The target is PilM, a type IV pilus biogenesis protein from Pseudomonas.

Target sequence: MPLLWLFFAILLTSQALFNTHQAGITQAMTDAEISATAGSILVYRNFVAMYAESNPAFVGSAGDVQMSIPSWYIRPPGLNNYIVTGRSYVYYTTMLPGLVGSLAAKTESTTVGTNVGGVLNSPNTGNTGIVLPAQVPVAATVIVQ

Starting minibinder sequence: DSENEIQLKRAKRIRKQNRRFYKSLEEAIEEILDNEPLDEDERENLKALYKLVKKKSKASEKMFEKIEKKLKQ

Predicted structure:
């Protein structure tokens, strides 16, 4: 699958559009941080998903060079992956209130949440029953492919 | 450090994060426009997205300029 179409779909669906409302300095900064972080995470998730699809036997964490991540992409610190034979887990370990909600709103999937006791906990539905690999840290924000 | 100085450091960090994110989108769109076979509709859509990304990048910078000015007092 061409990288172009996947990236274009990400840009359209994850648009980090900054709609400034005069709500105050703290809220404006928080909204900007959440938007940019969510956008960066969704771009990374697509690279990981493409790699997992192209390498269906792969198990482990794929490196940036291994995934041929383009030079224009700068991965946020704390953003990592784990892959189990086509299933990908993208996780972010920096605490950012509001991020999980933003990611859930920007995706049409219910497989976004946090790692609560080894299970994916959705902001909308709670405990999803999706068991996460041990490599995903507790409390991390998680996107399951 | 005063509360304003703490918030100024946060504002500068987030401003840099936003600038980098918008720049990465601009570069990605430029690379696609330069290297991928696109039909006319796809090309027009990407050009429109490129303009939108640049507009949002400028708005973000202007917002942070105002925030930093207010926090410096």
């Amino acid at each position: 699958m061409p990288l172009l179409w996947l990236f274009f779909a990400i840009l359209l669906t994850s648009q980090a559009l900054f709609n400034t409302h005069q709500a105050g300095i703290t809220q404006a900064m928080t909204d900007a941080e959440i938007s940019a972080t969510a956008g960066s995470i969704l771009v990374y998730r697509n690279f990981v998903a493409m790699y997992a699809e192209s390498n269906p036997a792969f198990v482990g964490s794929a490196g940036d060079v291994q995934m041929s991540i383009p030079s224009w992409y700068i991965r946020p610190p704390g953003l990592n992956n784990y892959i189990v034979t086509g299933r990908s887990y993208v996780y972010y370990t920096t605490m950012l209130p509001g991020l999980v909600g933003s990611l859930a709103a920007k995706t049409e999937s219910t497989t976004v949440g946090t790692n609560v006791g080894g299970v994916l906990n959705s902001p909308n539905t709670g405990n999803t029953g999706i068991v996460l690999p041990a490599q995903v840290p507790v409390a991390a924000t998680v996107i399951v492919q | 450090d005063s509360e304003n100085e703490i918030q100024l450091k946060r504002a500068k960090r987030i401003r840099k994060q936003n600038r980098r994110f918008y720049k990465s989108l601009e570069e990605a769109i430029e690379e696609i426009l330069d290297n991928e076979p696109l039909d006319e509709d796809e090309r027009e859509n990407l050009k429109a997205l490129y303009k939108l990304v640049k507009k949002k990048s400028k708005a973000s910078e202007k917002m942070f300029e105002k925030i930093e000015k207010k926090l410096k007092q």

All structures and binding effects here are model predictions, so experiments might show something different.

## Round 1: position 46

Q: What happens on changing the binder's leucine 46 to alanine?

A: The design ranks better than the start, and the change is kept. Leu46, in the binder's second helix, has no steady contact with the target, whereas Ala46 rests against the target's Phe7. A small methyl group may let the helix settle closer to that aromatic ring.

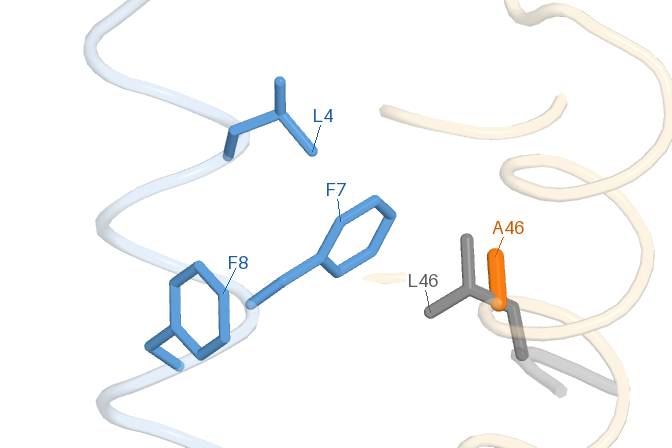
Leucine 46 to alanine, with the old side chain in gray, the new one in orange, and target Leu4, Phe7 and Phe8 in blue. Throughout, dashed lines are the polar contacts of just the one model drawn; the text counts only contacts that most of the models share.

## Round 2: positions 28 and 56

Q: How does the binder respond to changing alanine 28 to lysine and lysine 56 to isoleucine?

A: The calculation strongly disfavors the pair, which is dropped. Ala28, in the first helix, lies against target Trp72, and Lys56, in the second, against target Ser14. After the changes, the model cannot place the binder reliably. A long, charged lysine may crowd the tryptophan, though either change could be responsible.

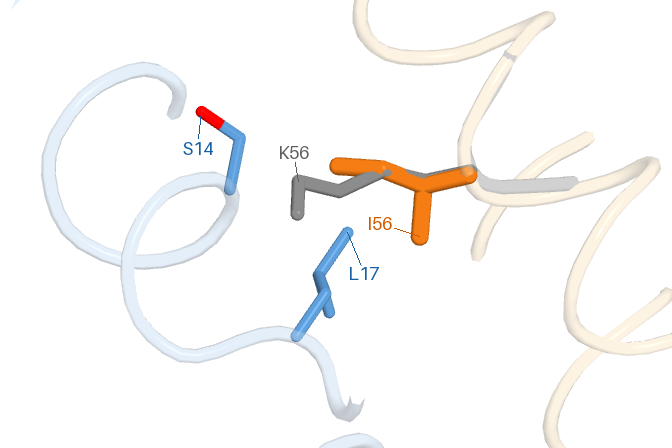
Lysine 56 to isoleucine, overlaid on the earlier design's pose, with target Ser14 and Leu17.

## Round 3: positions 13, 25 and 42

Q: What about changing the binder's arginine 13 to serine, leucine 25 to valine and glutamate 42 to alanine?

A: This variant comes out far behind in the prediction and is set aside. Beforehand, Arg13 forms a salt bridge with target Glu33, Leu25 touches target Ile10, and Glu42 touches target Leu4. Afterwards, the binder's position is uncertain. Every replacement is shorter and may fall short of its partner, but their effects cannot be separated.

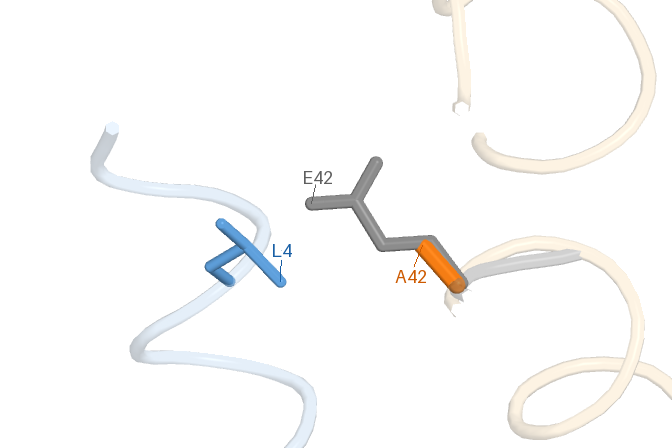
Glutamate 42 to alanine, overlaid on the earlier design's pose, with target Leu4.

## Round 4: position 11

Q: What is the effect of changing the binder's alanine 11 to tyrosine?

A: Computed binding goes down sharply, so alanine stays. Ala11, in the first helix, only grazes target Met29, yet with tyrosine there the model finds no dependable arrangement. The site probably lacks room for a ring, so even a faint contact may mark a tight space.

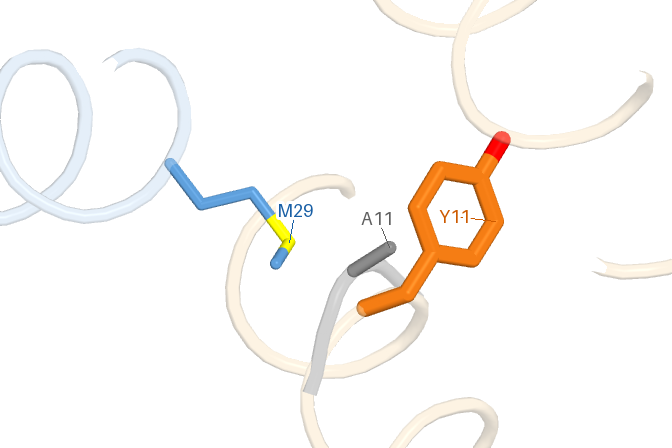
Alanine 11 to tyrosine, overlaid on the earlier design's pose, with target Met29.

## Round 5: positions 21 and 32

Q: How do phenylalanine 21 to methionine and isoleucine 32 to threonine fare in the binder's first helix?

A: They rank worse than the best design so far, and neither is kept. Met21 still meets target Ala36 and Gly39, as Phe21 does, but Thr32 loses the isoleucine's contacts with target Leu3 and Phe7, and the binder shifts. Polar threonine may suit that greasy patch less well, or flexible methionine may be a poor substitute for a flat ring.

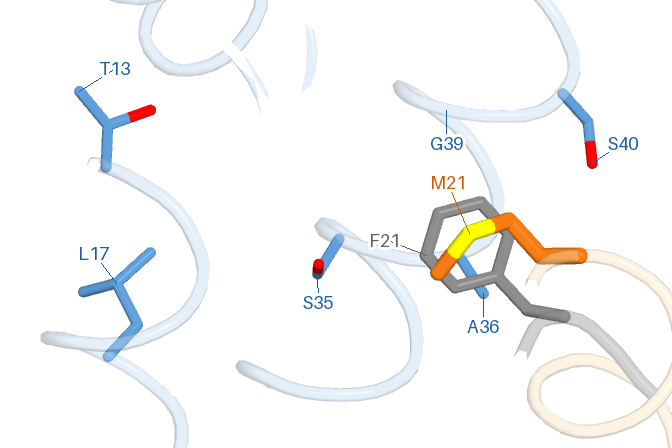
Phenylalanine 21 to methionine, with target residues including Ala36, Gly39 and Ser40.

## Round 6: positions 17, 46 and 52

Q: What follows from changing the binder's glutamine 17 to leucine, alanine 46 to leucine and leucine 52 to lysine?

A: The variant is less likely to bind, by the model, and is dropped. Leu17 touches target Glu33 and Ala36 but cannot make the glutamine's hydrogen bond to target Thr37. Leu46 gives up the contact with target Phe7, and Lys52 loses a faint touch on target Gln15. The binder shifts, bringing its Phe21 against target Ser40. Undoing round 1 plausibly explains part of the decline.

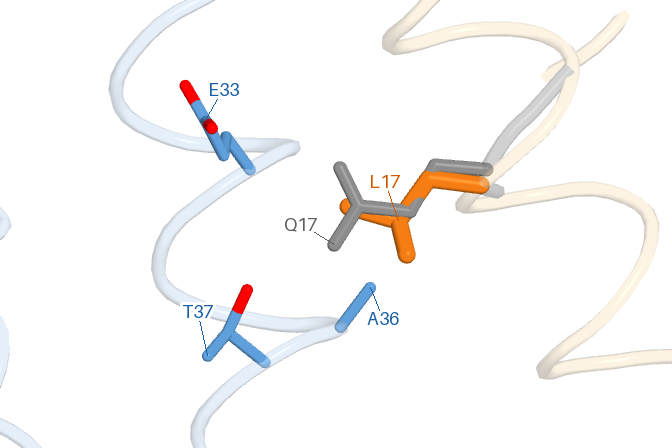
Glutamine 17 to leucine, with target Glu33, Ala36 and Thr37.

## Round 7: position 22

Q: What does changing the binder's tyrosine 22 to alanine do?

A: The design ranks far worse, and tyrosine remains. In the first helix, Tyr22 leans on target Leu17, while Ala22 meets target Phe18 instead. Binder Phe21 leaves target Ala36 and picks up target Leu17 and Ser40. Binder Asn18 loses its hydrogen bond to the backbone of target Ala32, and binder Ser24 gains one to the backbone of target Trp72. The tyrosine's bulk may help seat this whole stretch of helix.

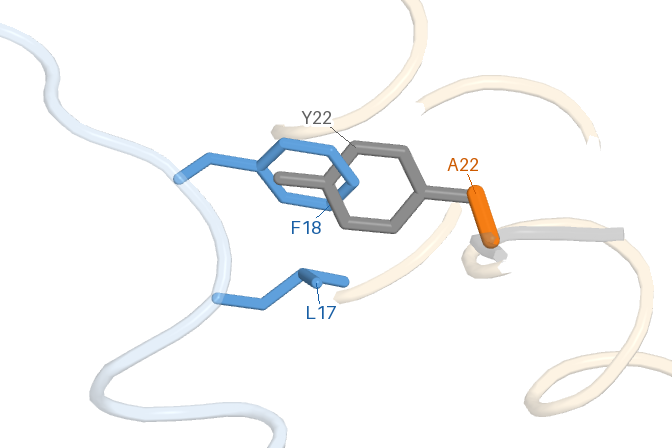
Tyrosine 22 to alanine, with target Leu17 and Phe18.

## Round 8: positions 10, 21 and 49

Q: How does the binder fare on changing arginine 10 to phenylalanine, phenylalanine 21 to histidine and leucine 49 to isoleucine?

A: It is much less likely to bind, by the model, and none of these is kept. Beforehand, Arg10 hydrogen-bonds to target Thr30 and forms a salt bridge with target Glu33, Phe21 covers target Ala36 and Gly39, and Leu49 touches target Leu11. The variant cannot be placed with confidence. Losing the arginine's charge is one possible cause, and the more polar ring at position 21 is another.

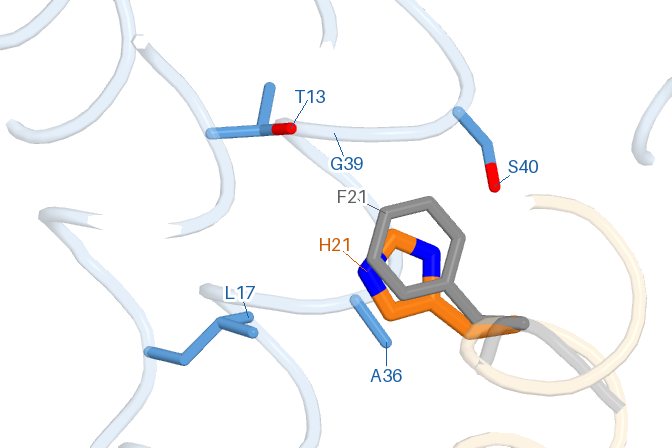
Phenylalanine 21 to histidine, overlaid on the earlier design's pose, with target residues including Ala36, Gly39 and Ser40.

## Round 9: positions 31 and 46

Q: What comes of changing the binder's glutamate 31 to alanine and alanine 46 to serine?

A: Computed binding goes down, and both changes are discarded. Ala31 cannot make the glutamate's hydrogen bond to target Trp72, and Ser46 loses the contact with target Phe7. A carboxylate can accept a bond from tryptophan's ring NH, and a methyl suits a phenyl ring better than a hydroxyl does, so either loss could matter.

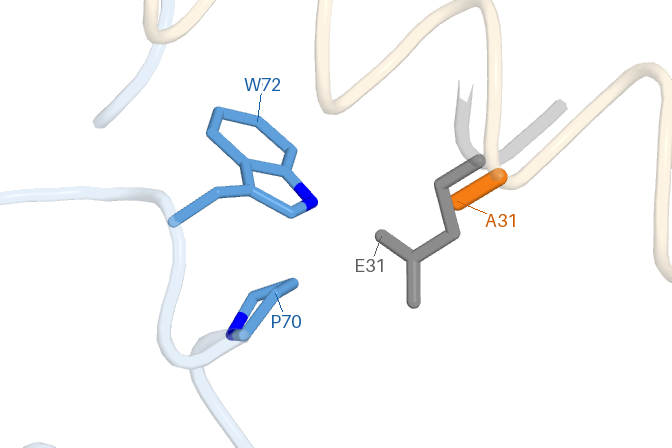
Glutamate 31 to alanine, with target Pro70 and Trp72.

## Round 10: positions 18 and 32

Q: What about changing the binder's asparagine 18 to leucine and isoleucine 32 to alanine?

A: The pair comes out ahead in the prediction, and both changes are carried forward. Asn18 touches target Ala32 and hydrogen-bonds to its backbone. Leu18 gives up that bond but lies across target Ala32 and Ala36. Further along the first helix, the binder's new Ala32 loses the isoleucine's contacts with target Leu3 and Phe7. Nonpolar cover for the target's alanines may outweigh that loss, though neither change is tested alone.

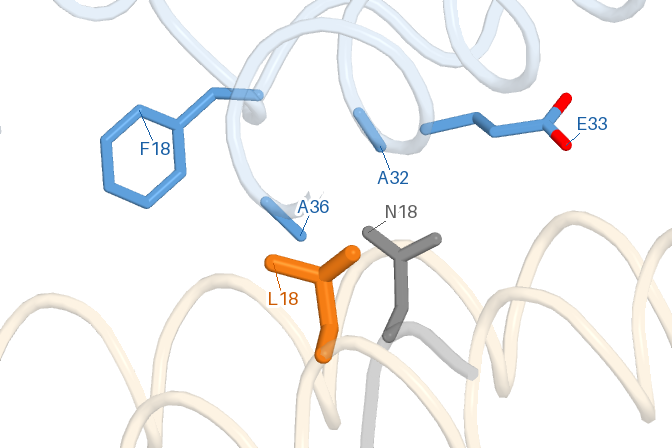
Asparagine 18 to leucine, with target Phe18, Ala32, Glu33 and Ala36.

## Round 11: position 49

Q: What happens on changing the binder's leucine 49 to tyrosine?

A: The change is disfavored by the calculation, so leucine stays. From the second helix, Leu49 nestles among target Leu4, Phe7 and Phe8, whereas Tyr49 holds no steady contact. Even with aromatic neighbors, a larger, hydroxyl-tipped ring seems to fit this hydrophobic cluster poorly.

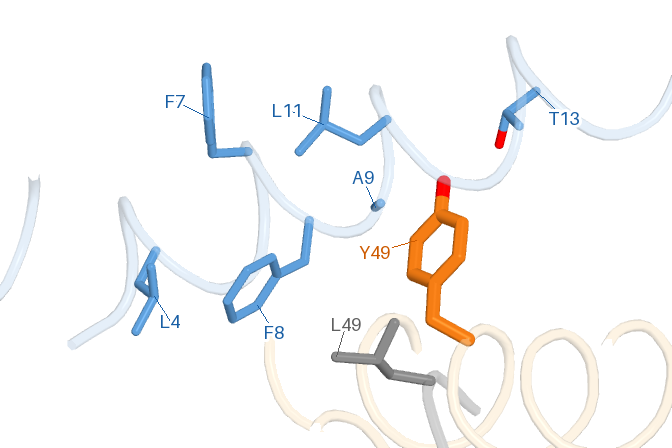
Leucine 49 to tyrosine, with target residues including Leu4, Phe7, Phe8 and Leu11.

## Round 12: positions 18, 32 and 45

Q: How does the binder respond to changing leucine 18 to valine, alanine 32 to isoleucine and asparagine 45 to leucine?

A: Computed binding goes up, making this the best design so far. Val18 keeps contact with target Ala32 but no longer reaches target Ala36. Positions 32 and 45 go from having no steady partner to meeting nonpolar side chains: the restored Ile32 touches target Met1 and Leu4, and Leu45, in the second helix, rests on target Trp5.

Elsewhere, the binder's Phe21, Val53 and Leu71 gain contacts with the target's Ser40, Leu11 and Ile25, respectively, while binder Gln17 leaves target Ala36. Fuller coverage of the target's hydrophobic N-terminal segment is a plausible explanation, but no single change can take the credit.

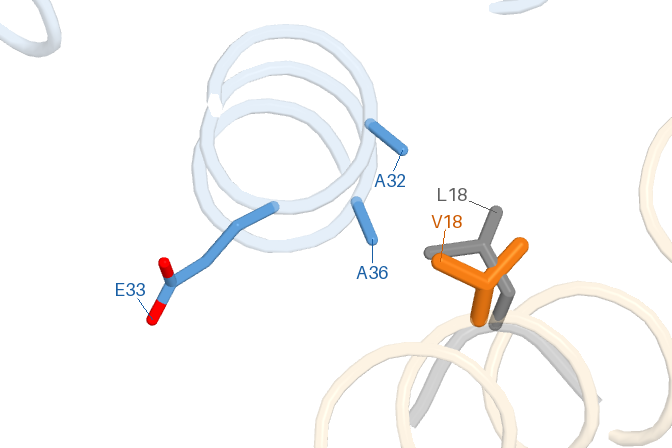
Leucine 18 to valine, with target Ala32, Glu33 and Ala36.

## Round 13: position 10

Q: What is the effect of changing the binder's arginine 10 to tryptophan?

A: The design falls far behind in the prediction, and arginine is retained. Arg10 lies along target Met29, hydrogen-bonds to target Thr30 and pairs its charge with target Glu33. With tryptophan, no reliable complex emerges. Because this change comes alone, it suggests that a bulky neutral ring cannot replace the arginine's flexible reach and positive tip.

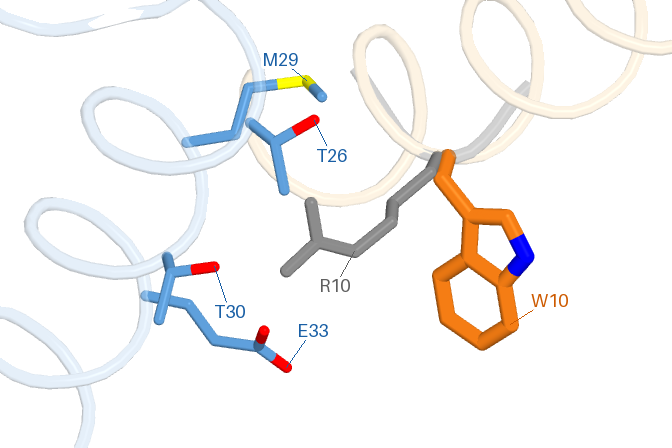
Arginine 10 to tryptophan, overlaid on the earlier design's pose, with target Thr26, Met29, Thr30 and Glu33.

## Round 14: position 17

Q: What does changing the binder's glutamine 17 to leucine do on its own?

A: The design ranks about the same, and glutamine stays. Its hydrogen bond to target Thr37 gives way to light brushes between Leu17 and target Glu33, Ala36 and Thr37, while binder Ile14 loses touch with target Ala32. The bond seems dispensable here, which hints that the other changes drive the decline in round 6, although the surrounding sequence differs.

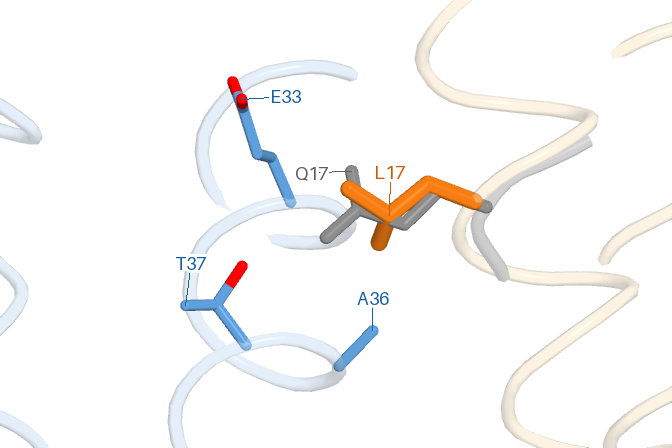
Glutamine 17 to leucine, with target Glu33, Ala36 and Thr37.

## Round 15: positions 14, 21 and 36

Q: What follows from changing the binder's isoleucine 14 to valine, phenylalanine 21 to asparagine and glutamate 36 to leucine?

A: The set is heavily disfavored by the calculation and is dropped. Beforehand, Ile14 sits against target Met29, Ala32 and Glu33, Phe21 spans target Ile10, Ala36, Gly39 and Ser40, and Glu36, in the binder's loop, touches target Met1. The variant has no trustworthy placement. Trading a broad ring for a small polar amide is a likely contributor, though it is not isolated.

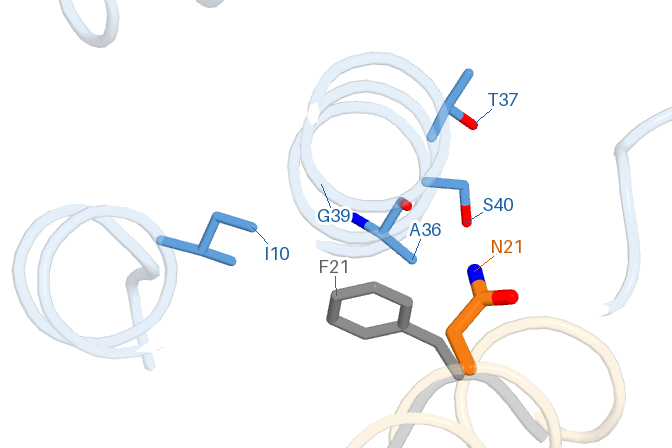
Phenylalanine 21 to asparagine, overlaid on the earlier design's pose, with target Ile10, Ala36, Thr37, Gly39 and Ser40.

## Round 16: positions 10 and 17

Q: How do arginine 10 to isoleucine and glutamine 17 to threonine fare in the binder's first helix?

A: They rank far worse, and neither is kept. The changes remove Arg10, which engages target Met29, Thr30 and Glu33, and Gln17, which bonds to target Thr37, and the model is left unsure where the binder sits. Rounds 13 and 14 point to the arginine as the likelier cause, since isoleucine cannot form a salt bridge, but threonine may carry its own cost.

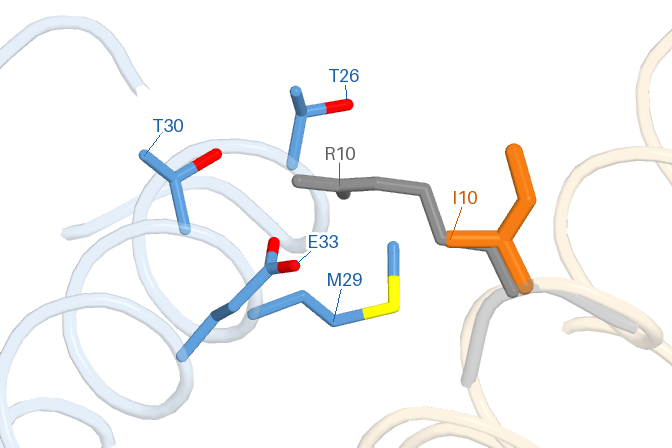
Arginine 10 to isoleucine, overlaid on the earlier design's pose, with target Thr26, Met29, Thr30 and Glu33.

## Round 17: positions 11, 13 and 31

Q: What comes of changing the binder's alanine 11 to tyrosine, arginine 13 to serine and glutamate 31 to lysine?

A: Computed binding goes down steeply, and the set is discarded. In the best design so far, Ala11 skims target Met29, Arg13 forms a salt bridge with target Glu33, and Glu31 hydrogen-bonds to target Trp72. The variant's arrangement is unresolved. Round 4 suggests that the tyrosine could do this by itself, so the result says little about the other changes.

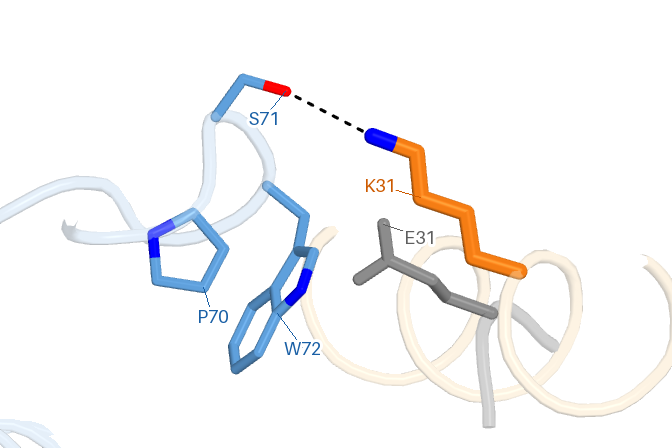
Glutamate 31 to lysine, with target Pro70, Ser71 and Trp72.

## Round 18: positions 45 and 49

Q: What about changing the binder's leucine 45 to valine and leucine 49 to aspartate?

A: By the model, this variant is less likely to bind, so both leucines stay. The shorter Val45 loses target Trp5, and Asp49 meets target Ile10 in place of target Leu4 and Phe8. As the binder shifts, its Gln17 regains target Ala36, but its Phe21 leaves target Ile10, its Leu25 leaves target Phe7, and its Ser24 loses a hydrogen bond to the backbone of target Trp72. Shorter reach and a charge facing a greasy surface may both contribute.

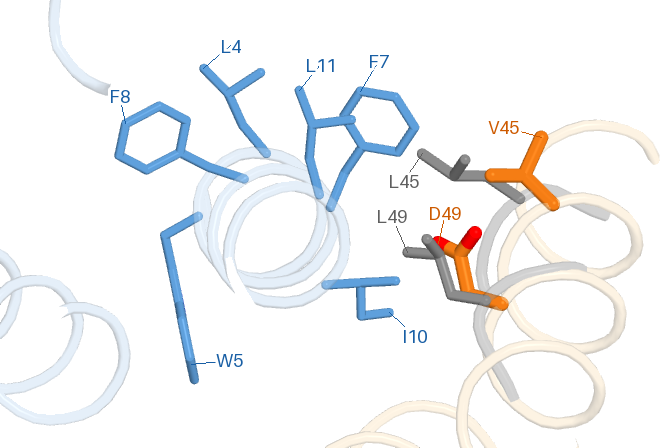
Leucine 49 to aspartate and leucine 45 to valine, with target residues including Leu4, Trp5, Phe8 and Ile10.

## Round 19: positions 32, 36 and 63

Q: How does the binder fare on changing isoleucine 32 to leucine, glutamate 36 to glycine and methionine 63 to leucine?

A: It comes out about level in the prediction, and the changes are not adopted. Leu32 keeps target Leu4 but loses target Met1, as does Gly36 in the loop. In the second helix, Met63 rests on target Phe18, whereas Leu63 only brushes target Leu17, Phe18 and Ala28. The lost contacts appear to contribute little, unless the changes offset one another.

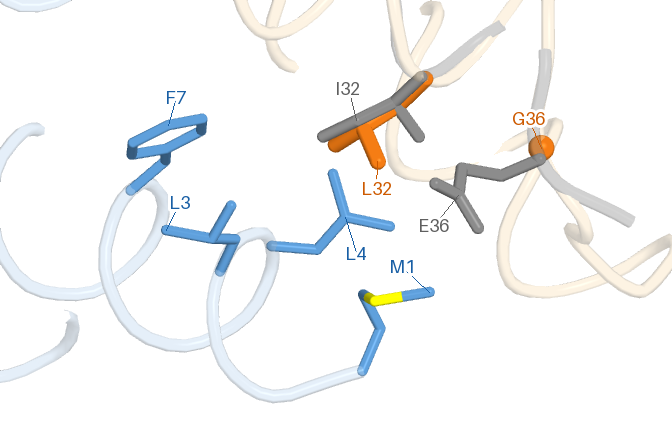
Isoleucine 32 to leucine and glutamate 36 to glycine, with target Met1, Leu3, Leu4 and Phe7.

## The final design

The best design overall comes from round 12: DSENEIQLKRAKRIRKQVRRFYKSLEEAIEEILDNEPLDEDERELAKALYKLVKKKSKASEKMFEKIEKKLKQ

It differs from the starting binder by asparagine 18 to valine, asparagine 45 to leucine and leucine 46 to alanine. It ranks far better than the start, and its interface is predicted with confidence.

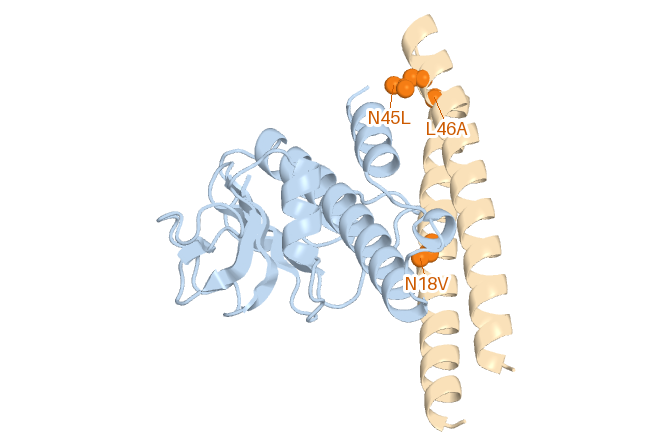
The whole final complex, with the target in pale blue, the binder in pale orange, and the side chains that differ from the start as orange spheres.

## What this target wants from a binder

The predictions favor a largely nonpolar interface with a charged anchor. The anchor is the binder's Arg10 and Arg13, both paired with target Glu33. Every variant that replaces either ranks far worse, though only Arg10 is tested alone.

Along the binder's first helix, the favored design places aliphatic Ile14 and Val18 against target Ala32, and the broad ring of Phe21 over target Ala36, Gly39 and Ser40. Every variant lacking Phe21 falls behind, always with other changes present. The model also prefers small alanine to tyrosine at binder position 11, and the reverse at position 22. Target Trp72 is met by the binder's compact Ala28 and hydrogen-bonding Ser24 and Glu31.

Against the target's hydrophobic Leu4, Trp5, Phe7, Phe8 and Leu11, the predictions favor aliphatic side chains of matched size on the binder: leucines at 25, 45 and 49, isoleucine or leucine at 32, and a small alanine at 46. Binder positions 17, 36 and 63 appear more forgiving.

The calculations argue against removing the binder's anchoring arginines, crowding position 11, shrinking the rings at 21 and 22, or turning polar or charged groups toward the target's hydrophobic N-terminal helix.